# Substitutions in a nanobody against a HEAT repeat protein

The target is a HEAT repeat domain-containing protein from Morganellaceae, or possibly one domain of it.

Target sequence: MKKTIVENLVKLTYGSNNDVKIAAINALGDYKCSIEQQDAIERLLVLCNDYNREIAVASIYSLSKLAKFFYGDLT

Starting nanobody, numbered sequentially along the chain: QLQLVESGGGLVQAGGSMRLSCAASGSISGYAMGWHRQAPGKQRELVAAINILGTKYDDSVKGRFTISRDNTKNTVYLQMNSLKVEDTAVYYCARAFTRSSDDAYWGQGTQVTVSS

A model of the two together, with the target as the first chain:
Amino acid sequence: MKKTIVENLVKLTYGSNNDVKIAAINALGDYKCSIEQQDAIERLLVLCNDYNREIAVASIYSLSKLAKFFYGDLT
Amino acid sequence: QLQLVESGGGLVQAGGSMRLSCAASGSISGYAMGWHRQAPGKQRELVAAINILGTKYDDSVKGRFTISRDNTKNTVYLQMNSLKVEDTAVYYCARAFTRSSDDAYWGQGTQVTVSS
């Protein structure tokens, strides 16, 4: 079964390499289809409170982008 | 393979109410869901969407339509109140609300006809 791009990005946020993790977080925020998968949103919500400041900040921005898309124009 | 089946459509007088149901053959709890419609001669358009962040409506239906879901029944609903002739369309349930989704599934549609 082919996994979605969003599913793969979420999986990368569970890795131990913080550079890869932050890249995946940023990609989730830039990819509008992320708003359709609830596990992506739930993961970003958890990561907003991460102890690592850079991960938390990236997660806040990515979640903000997706929320603006959801409440704005969905086309 | 996920299947979505819409029901509850039919003929209704303007000003009336109707509730559409979308039964999923599998779990939809991990996914955003949407209702779309296609009126004669028009493109399919998003009517309402629901995800963990909340609900979103097209401006033409705000205050009249309500999307909801019951994940224990794998079912999504669209409550339509104060119906107008302009709401006449085929209504589709989808496990996606963007056109570029990798994992979109669509139902077969249910006809809603609003008579004056």
């Amino acid at each position: 079964m082919k996994k979605t791009i969003v599913e793969n990005l979420v999986k990368l946020t569970y890795g131990s390499n913080n550079d890869v993790k932050i890249a995946a977080i940023n990609a989730l925020g830039d990819y509008k289809c992320s708003i359709e998968q609830q596990d992506a949103i739930e993961r970003l919500l958890v990561l907003c409170n991460d102890y690592n400041r850079e991960i938390a900040v990236a997660s806040i921005y990515s979640l903000s982008k997706l929320a603006k898309f959801f409440y704005g124009d969905l086309t | 393979q996920l299947q979505l089946v819409e029901s509850g459509g039919g003929l209704v007088q303007a000003g009336g109410s109707m509730r559409l149901s979308c039964a999923a053959s599998g779990s939809i709890s991990g996914y955003a869901m949407g209702w779309h419609r296609q009126a004669p001669g028009k493109q399919r358009e998003l009517v309402a969407a629901i995800n963990i962040l909340g609900t979103k409506y097209d401006d033409s239906v705000k205050g009249r339509f309500t999307i909801s879901r019951d994940n224990t029944k794998n079912t999504v609903y669209l409550q339509m109140n104060s119906l107008k002739v302009e709401d006449t369309a085929v209504y589709y349930c989808a496990r996606a609300f963007t056109r570029s989704s990798d994992d979109a599934y669509w139902g077969q549609g249910t006809q809603v006809t609003v008579s004056s």

Every structure and outcome here is computed, and none comes from a binding measurement.

## Isoleucine 52 to leucine, lysine 56 to arginine

Is complex formation favoured or disfavoured by changing isoleucine 52 to leucine and lysine 56 to arginine in CDR2?

Strongly favoured, in the prediction, and this variant becomes the incumbent. Leu52 keeps its backbone hydrogen bond to target Gln38 and its packing against Ile41 and Glu42, and now rests on Gln38 too. Arg56 lies against target Phe70, Tyr71 and Leu74 as lysine does, but bonds to the backbone of Phe70 and Gly72 instead of Tyr71 and Gly72. Either substitution could supply the gain.

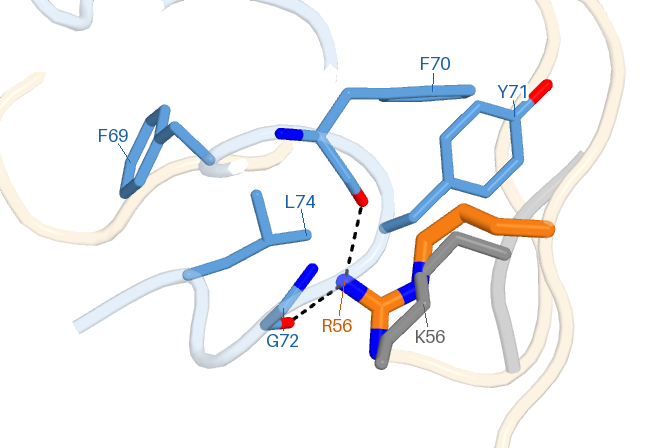
Lysine 56 to arginine, with the old side chain gray, the new one orange, and target Phe70, Tyr71, Gly72 and Leu74 blue. Dashes in these pictures mark polar contacts in a single prediction; the text follows the consensus of the predictions, so the two can differ.

## Glycine 30 to glutamate, serine 101 to glycine

Are glycine 30 to glutamate and serine 101 to glycine tolerated without loss of affinity?

No, predicted affinity falls. In CDR1, Glu30 merely preserves glycine's backbone bond with target Gln38, while in CDR3, Gly101 gives up serine's hydrogen bond to target Glu36. The missing hydroxyl may be the cost, though the two effects cannot be separated.

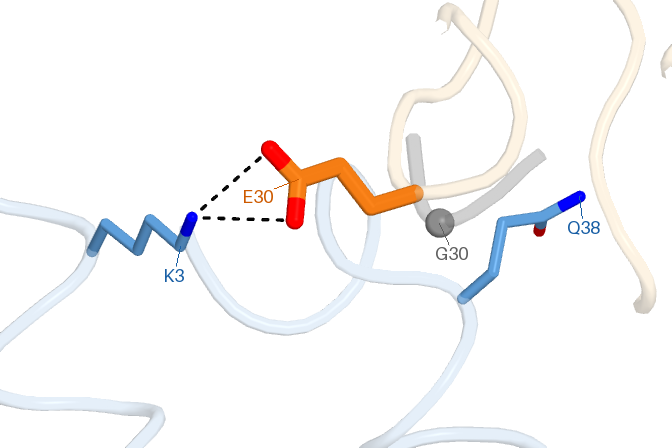
Glycine 30 to glutamate, with target Lys3 and Gln38.

## Arginine 99 to tyrosine

Does changing arginine 99 to tyrosine make a better binder than the incumbent?

No, modelled binding is about equal, and arginine stays. This CDR3 arginine only grazes target Leu74 and Thr75. Tyrosine settles against target Lys32, and binder Thr98 picks up target Leu74, but the added contacts bring no evident benefit.

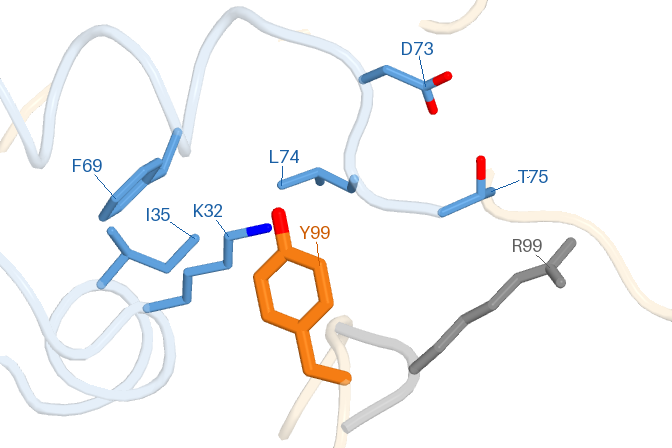
Arginine 99 to tyrosine, with target Lys32, Leu74 and Thr75.

## Alanine 96 to leucine, arginine 99 to tyrosine

Do alanine 96 to leucine and arginine 99 to tyrosine favour or disfavour the complex?

They heavily disfavour it in the model, which finds no reliable binding arrangement. Since Tyr99 alone is about neutral, suspicion falls on Leu96 or the combination. Ala96 just brushes target Glu36, and a larger side chain might displace the neighbouring CDR3 residues that hold this glutamate.

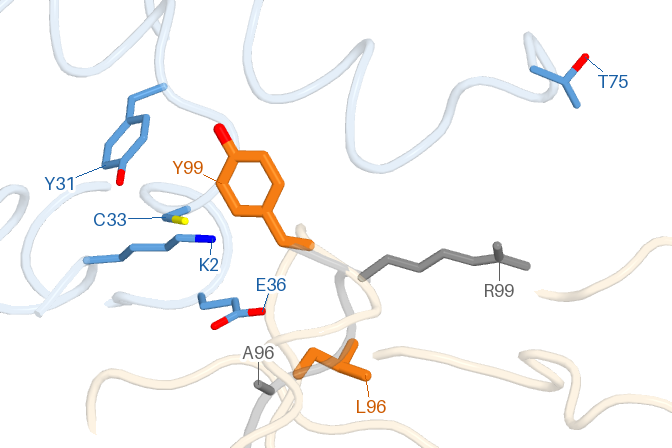
Alanine 96 to leucine and arginine 99 to tyrosine, with target Tyr31, Cys33, Glu36 and Thr75.

## Alanine 32 to lysine

Can the binder accept alanine 32 to lysine and keep its affinity?

No, a large loss is predicted, and the placement of the nanobody becomes uncertain. Ala32 in CDR1 sits against target Glu36, their backbones hydrogen-bonded. Although lysine offers a complementary charge, so close an approach probably leaves no room for it.

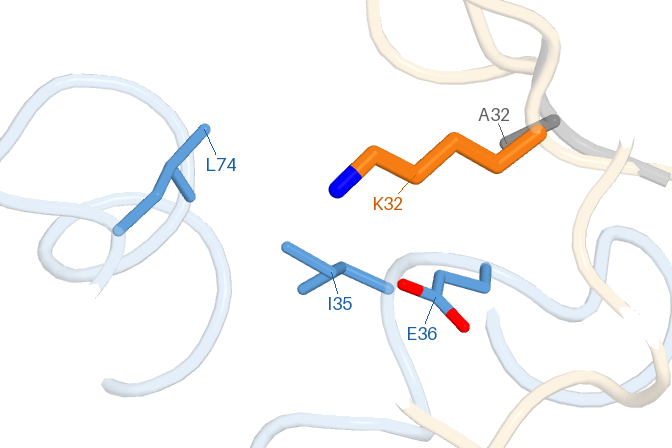
Alanine 32 to lysine, overlaid on the incumbent's pose, with target Ile35, Glu36 and Leu74.

## Alanine 96 to valine, serine 100 to aspartate

Does the variant with alanine 96 to valine and serine 100 to aspartate outdo the incumbent?

No, it is expected to bind worse. Position 96 trades a glancing contact with target Glu36 for one with Leu74, and position 100 loses its faint touch on target Cys33. Binder Arg95 gains a salt bridge to Glu36, but binder Phe97 leaves target Phe70 and meets Cys33. The loop may be shifting at the expense of useful hydrophobic packing.

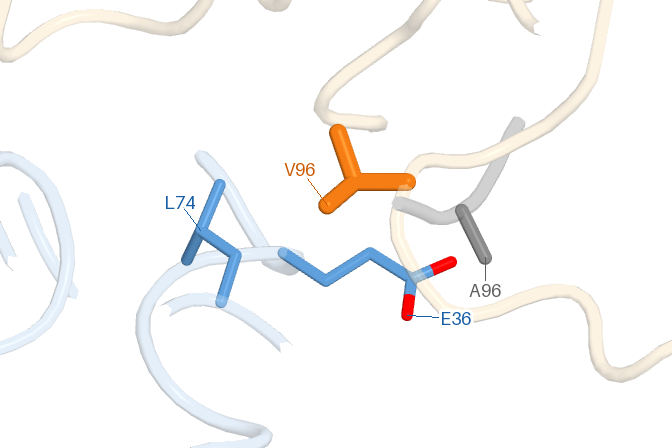
Alanine 96 to valine, with target Glu36 and Leu74.

## Phenylalanine 97 to isoleucine, serine 101 to tryptophan

Is association helped or hindered by phenylalanine 97 to isoleucine with serine 101 to tryptophan?

Severely hindered, by computation, and no trustworthy complex emerges. In the incumbent, Phe97 lies against target Ile35, Glu36, Phe70 and Leu74, and Ser101 hydrogen-bonds to Glu36. A bulky indole replacing that small hydroxyl could crowd the loop, but this pair alone cannot assign blame.

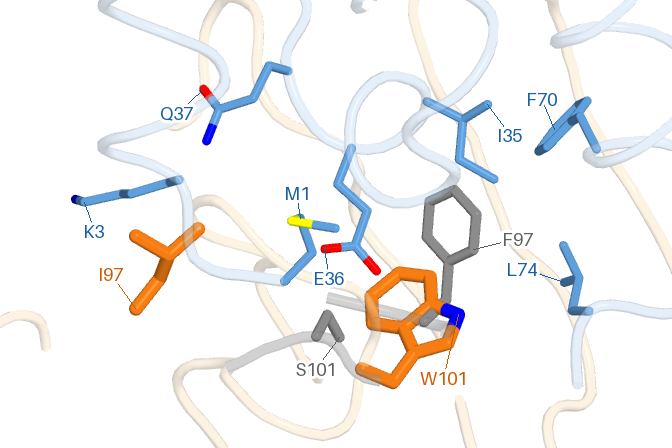
Phenylalanine 97 to isoleucine and serine 101 to tryptophan, overlaid on the incumbent's pose, with target Ile35, Glu36 and Phe70.

## Arginine 56 to lysine

Is returning arginine 56 to lysine tolerated without loss of affinity?

No, computed affinity drops. Lysine still bonds to the target backbone, at Tyr71 and Gly72, and still meets Phe70 and Leu74, but the packing against Tyr71 disappears. Arginine's flat guanidinium group may be better at donating hydrogen bonds while covering this aromatic helix end.

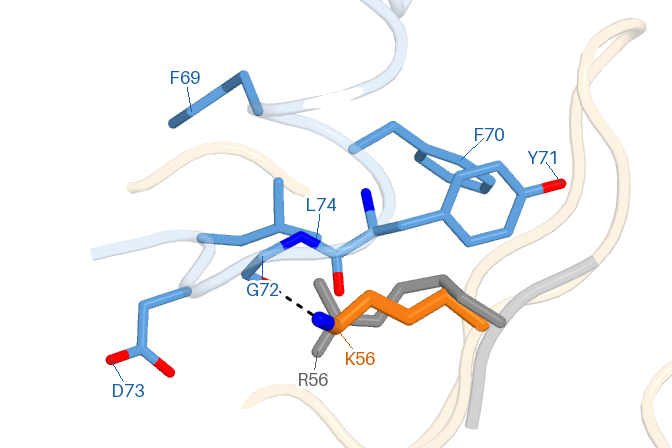
Arginine 56 to lysine, with target Phe70, Tyr71, Gly72 and Leu74.

## Threonine 55 to isoleucine, serine 101 to glutamate

Do threonine 55 to isoleucine and serine 101 to glutamate yield a better binder?

No, predicted binding is much worse. Either residue at CDR2 position 55 only skims target Phe70 and Tyr71. Glu101 loses serine's bond to target Glu36 and finds no lasting partner. That loss, perhaps with repulsion between the carboxylates, is a plausible cause, although Ile55 may contribute.

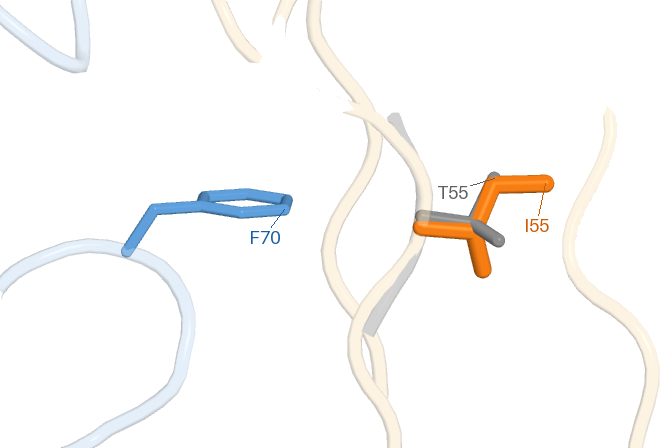
Threonine 55 to isoleucine, with target Phe70.

## Threonine 98 to leucine, aspartate 102 to glutamate

Is complex formation favoured or disfavoured by threonine 98 to leucine with aspartate 102 to glutamate?

Favoured, the model says, and both CDR3 substitutions enter the incumbent. Leu98 sacrifices threonine's side-chain hydrogen bond to target Glu36 but keeps the backbone one, and its packing spreads from Glu36 and Phe69 to include Cys33, Ile35 and Leu74. Where Asp102 has no stable contact, the longer Glu102 reaches target Thr4, Ile5, Tyr31 and Cys33, hydrogen-bonding to Thr4, Tyr31 and the Ile5 backbone. Broader nonpolar coverage, longer reach or both could account for the gain.

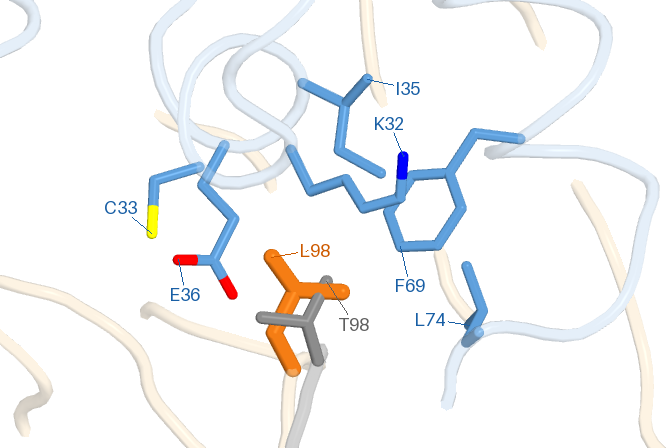
Threonine 98 to leucine, with target Cys33, Ile35, Glu36, Phe69 and Leu74.

## Serine 29 to glutamine, phenylalanine 97 to tryptophan

Does affinity hold after changing serine 29 to glutamine and phenylalanine 97 to tryptophan?

No, it is predicted to fall sharply. Position 29 in CDR1 remains in marginal contact with target Gln38. Trp97 retains the backbone bond to target Glu36 and the packing against Ile35, Phe70 and Leu74, but no longer rests on Glu36. Some contacts appear elsewhere, while binder Glu102 loses its bond to target Thr4 and its contact with Cys33. The larger ring may be unsettling CDR3.

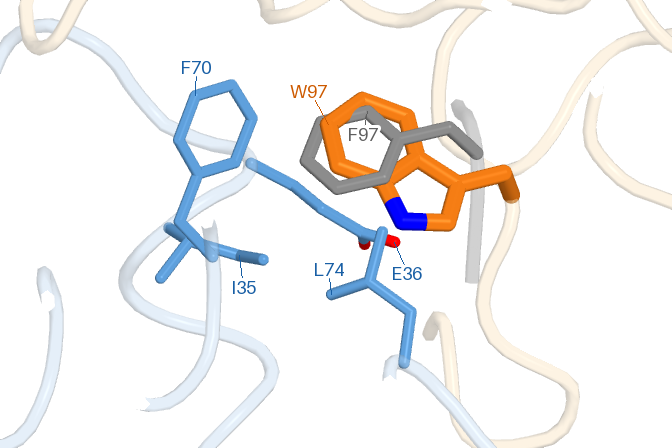
Phenylalanine 97 to tryptophan, with target Ile35, Glu36, Phe70 and Leu74.

## Phenylalanine 97 to isoleucine

Does phenylalanine 97 to isoleucine, on its own, improve on the incumbent?

Yes, it is expected to bind better and is carried forward. Ile97 gives up target Leu74 but holds Ile35, Glu36 and Phe70, backbone bond included, while binder Leu98 gains target Lys32. A compact branched residue may fit more comfortably beside Leu98. The earlier setback with Ile97 therefore probably reflects Trp101 or the different loop around it.

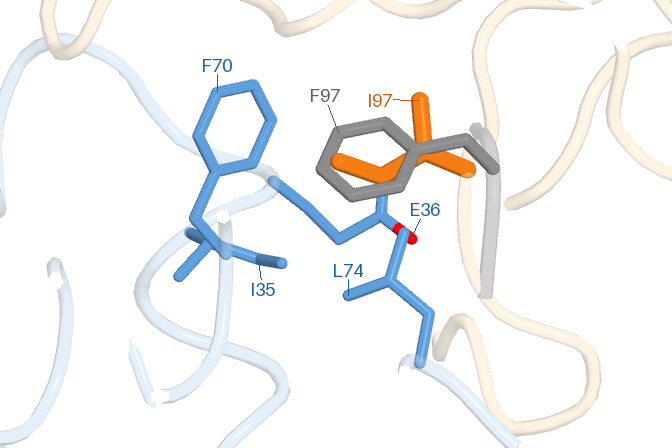
Phenylalanine 97 to isoleucine, with target Ile35, Glu36, Phe70 and Leu74.

## Asparagine 51 to aspartate, leucine 52 to isoleucine

Do asparagine 51 to aspartate and leucine 52 to isoleucine favour or disfavour association?

They greatly disfavour it in the prediction, leaving no dependable pose. Asn51 bonds to the backbone of target Ile35 and lies against Ile41 and Phe70, while Leu52 covers target Gln38, Ile41 and Glu42. Because the starting design docks with Ile52, aspartate is the likelier culprit: it removes a hydrogen-bond donor and puts charge among nonpolar groups.

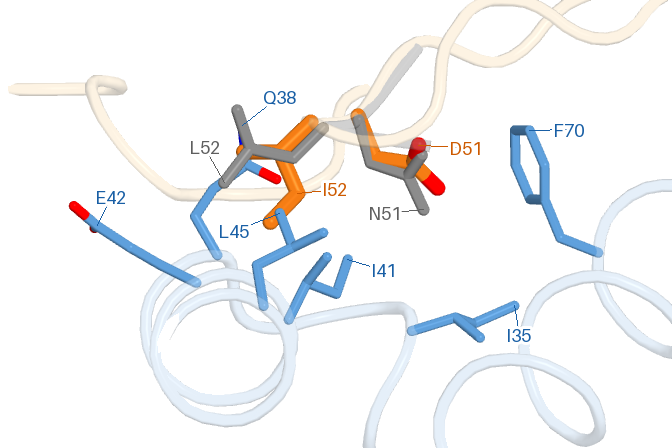
Asparagine 51 to aspartate and leucine 52 to isoleucine, overlaid on the incumbent's pose, with target Ile35, Gln38, Ile41 and Phe70.

## Serine 29 to asparagine, leucine 53 to tyrosine

Are serine 29 to asparagine and leucine 53 to tyrosine tolerated?

No, modelled affinity falls steeply, and the nanobody cannot be placed with confidence. Ser29 hardly reaches target Gln38, whereas Leu53 in CDR2 nestles among target Ile41, Ala67 and Phe70, its backbone bonded to Tyr71. Position 53 thus seems to have more to lose.

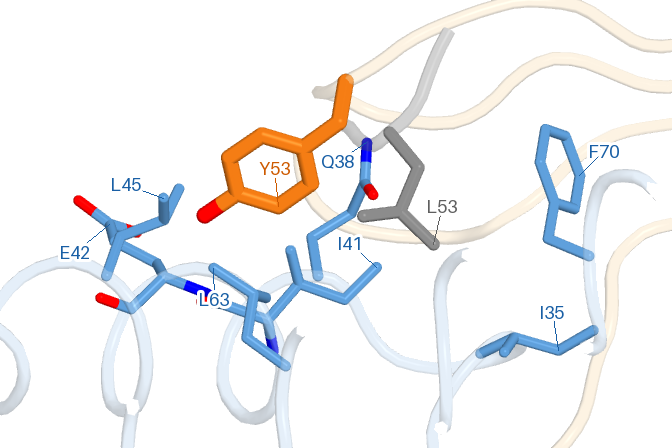
Leucine 53 to tyrosine, overlaid on the incumbent's pose, with target Ile41, Leu45, Leu63 and Phe70.

## Arginine 56 to lysine, glutamate 102 to proline

Is the variant with arginine 56 to lysine and glutamate 102 to proline a better binder?

No, it is predicted to be about equal, so the incumbent stands. Lys56 stops packing against target Tyr71 but bonds to the backbone of Phe70, Tyr71 and Gly72. Pro102 swaps glutamate's whole network for a light touch on target Cys33, and binder Leu98 loses its packing against target Glu36. The contacts do not explain why this costs so little.

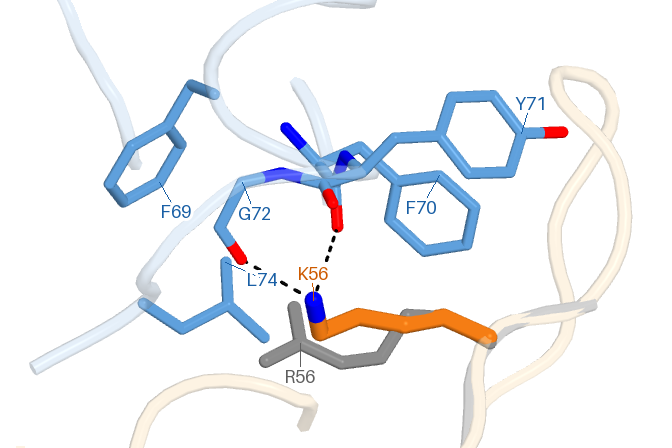
Arginine 56 to lysine, with target Phe70, Tyr71, Gly72 and Leu74.

## Leucine 53 to tyrosine

Is complex formation favoured or disfavoured by leucine 53 to tyrosine alone?

Strongly disfavoured, by computation, again without a credible binding arrangement. Tyr53 is therefore damaging even with Ser29 intact. The hydrophobic patch formed by target Ile41, Ala67 and Phe70 probably accommodates leucine but not a longer, rigid ring with a polar tip.

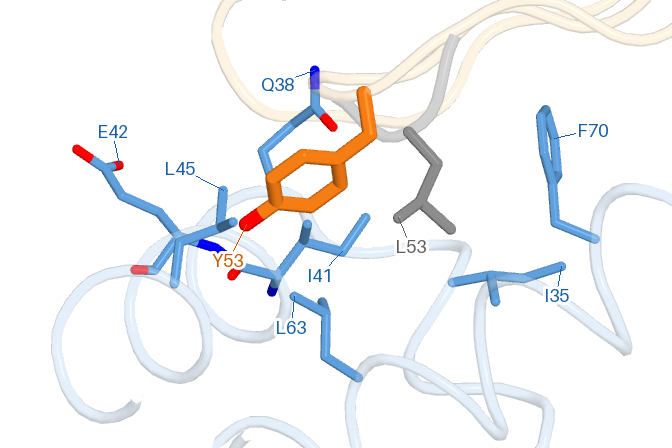
Leucine 53 to tyrosine, overlaid on the incumbent's pose, with target Ile41, Leu45, Leu63 and Phe70.

## The resulting design and the target's preferences

The best design carries isoleucine 52 to leucine, lysine 56 to arginine, phenylalanine 97 to isoleucine, threonine 98 to leucine and aspartate 102 to glutamate. Its interface is confidently modelled, and it is predicted to bind far better than the starting nanobody.

Its sequence: QLQLVESGGGLVQAGGSMRLSCAASGSISGYAMGWHRQAPGKQRELVAAINLLGTRYDDSVKGRFTISRDNTKNTVYLQMNSLKVEDTAVYYCARAILRSSEDAYWGQGTQVTVSS

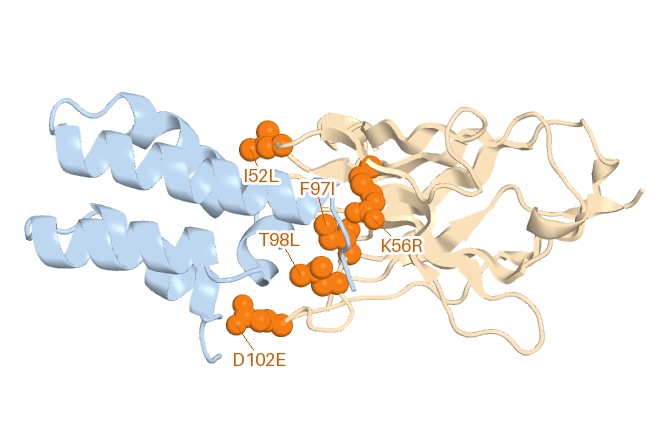
The whole final complex, with the target pale blue, the binder pale orange and the side chains that differ from the start as orange spheres.

What does this target want from a binder?

The predictions favour aliphatic side chains of moderate size on the target surface around Ile35, Ile41, Phe69 and Phe70, supplied by binder Leu52, Leu53, Ile97 and Leu98. Backbone hydrogen bonds accompany this packing, from binder positions 30 and 52 to target Gln38 and from 32, 97 and 98 to target Glu36. The target's own backbone is met by a neutral amide at binder position 51 and, preferably, arginine at 56. Binder Glu102 reaches target Thr4 and Tyr31, though its contacts appear dispensable.

The predictions argue against lysine at binder position 32 and tyrosine at 53. Less certainly, since the evidence comes from paired substitutions, they also discourage aspartate at 51, anything larger than alanine at 96, tryptophan at 97 and replacement of Ser101.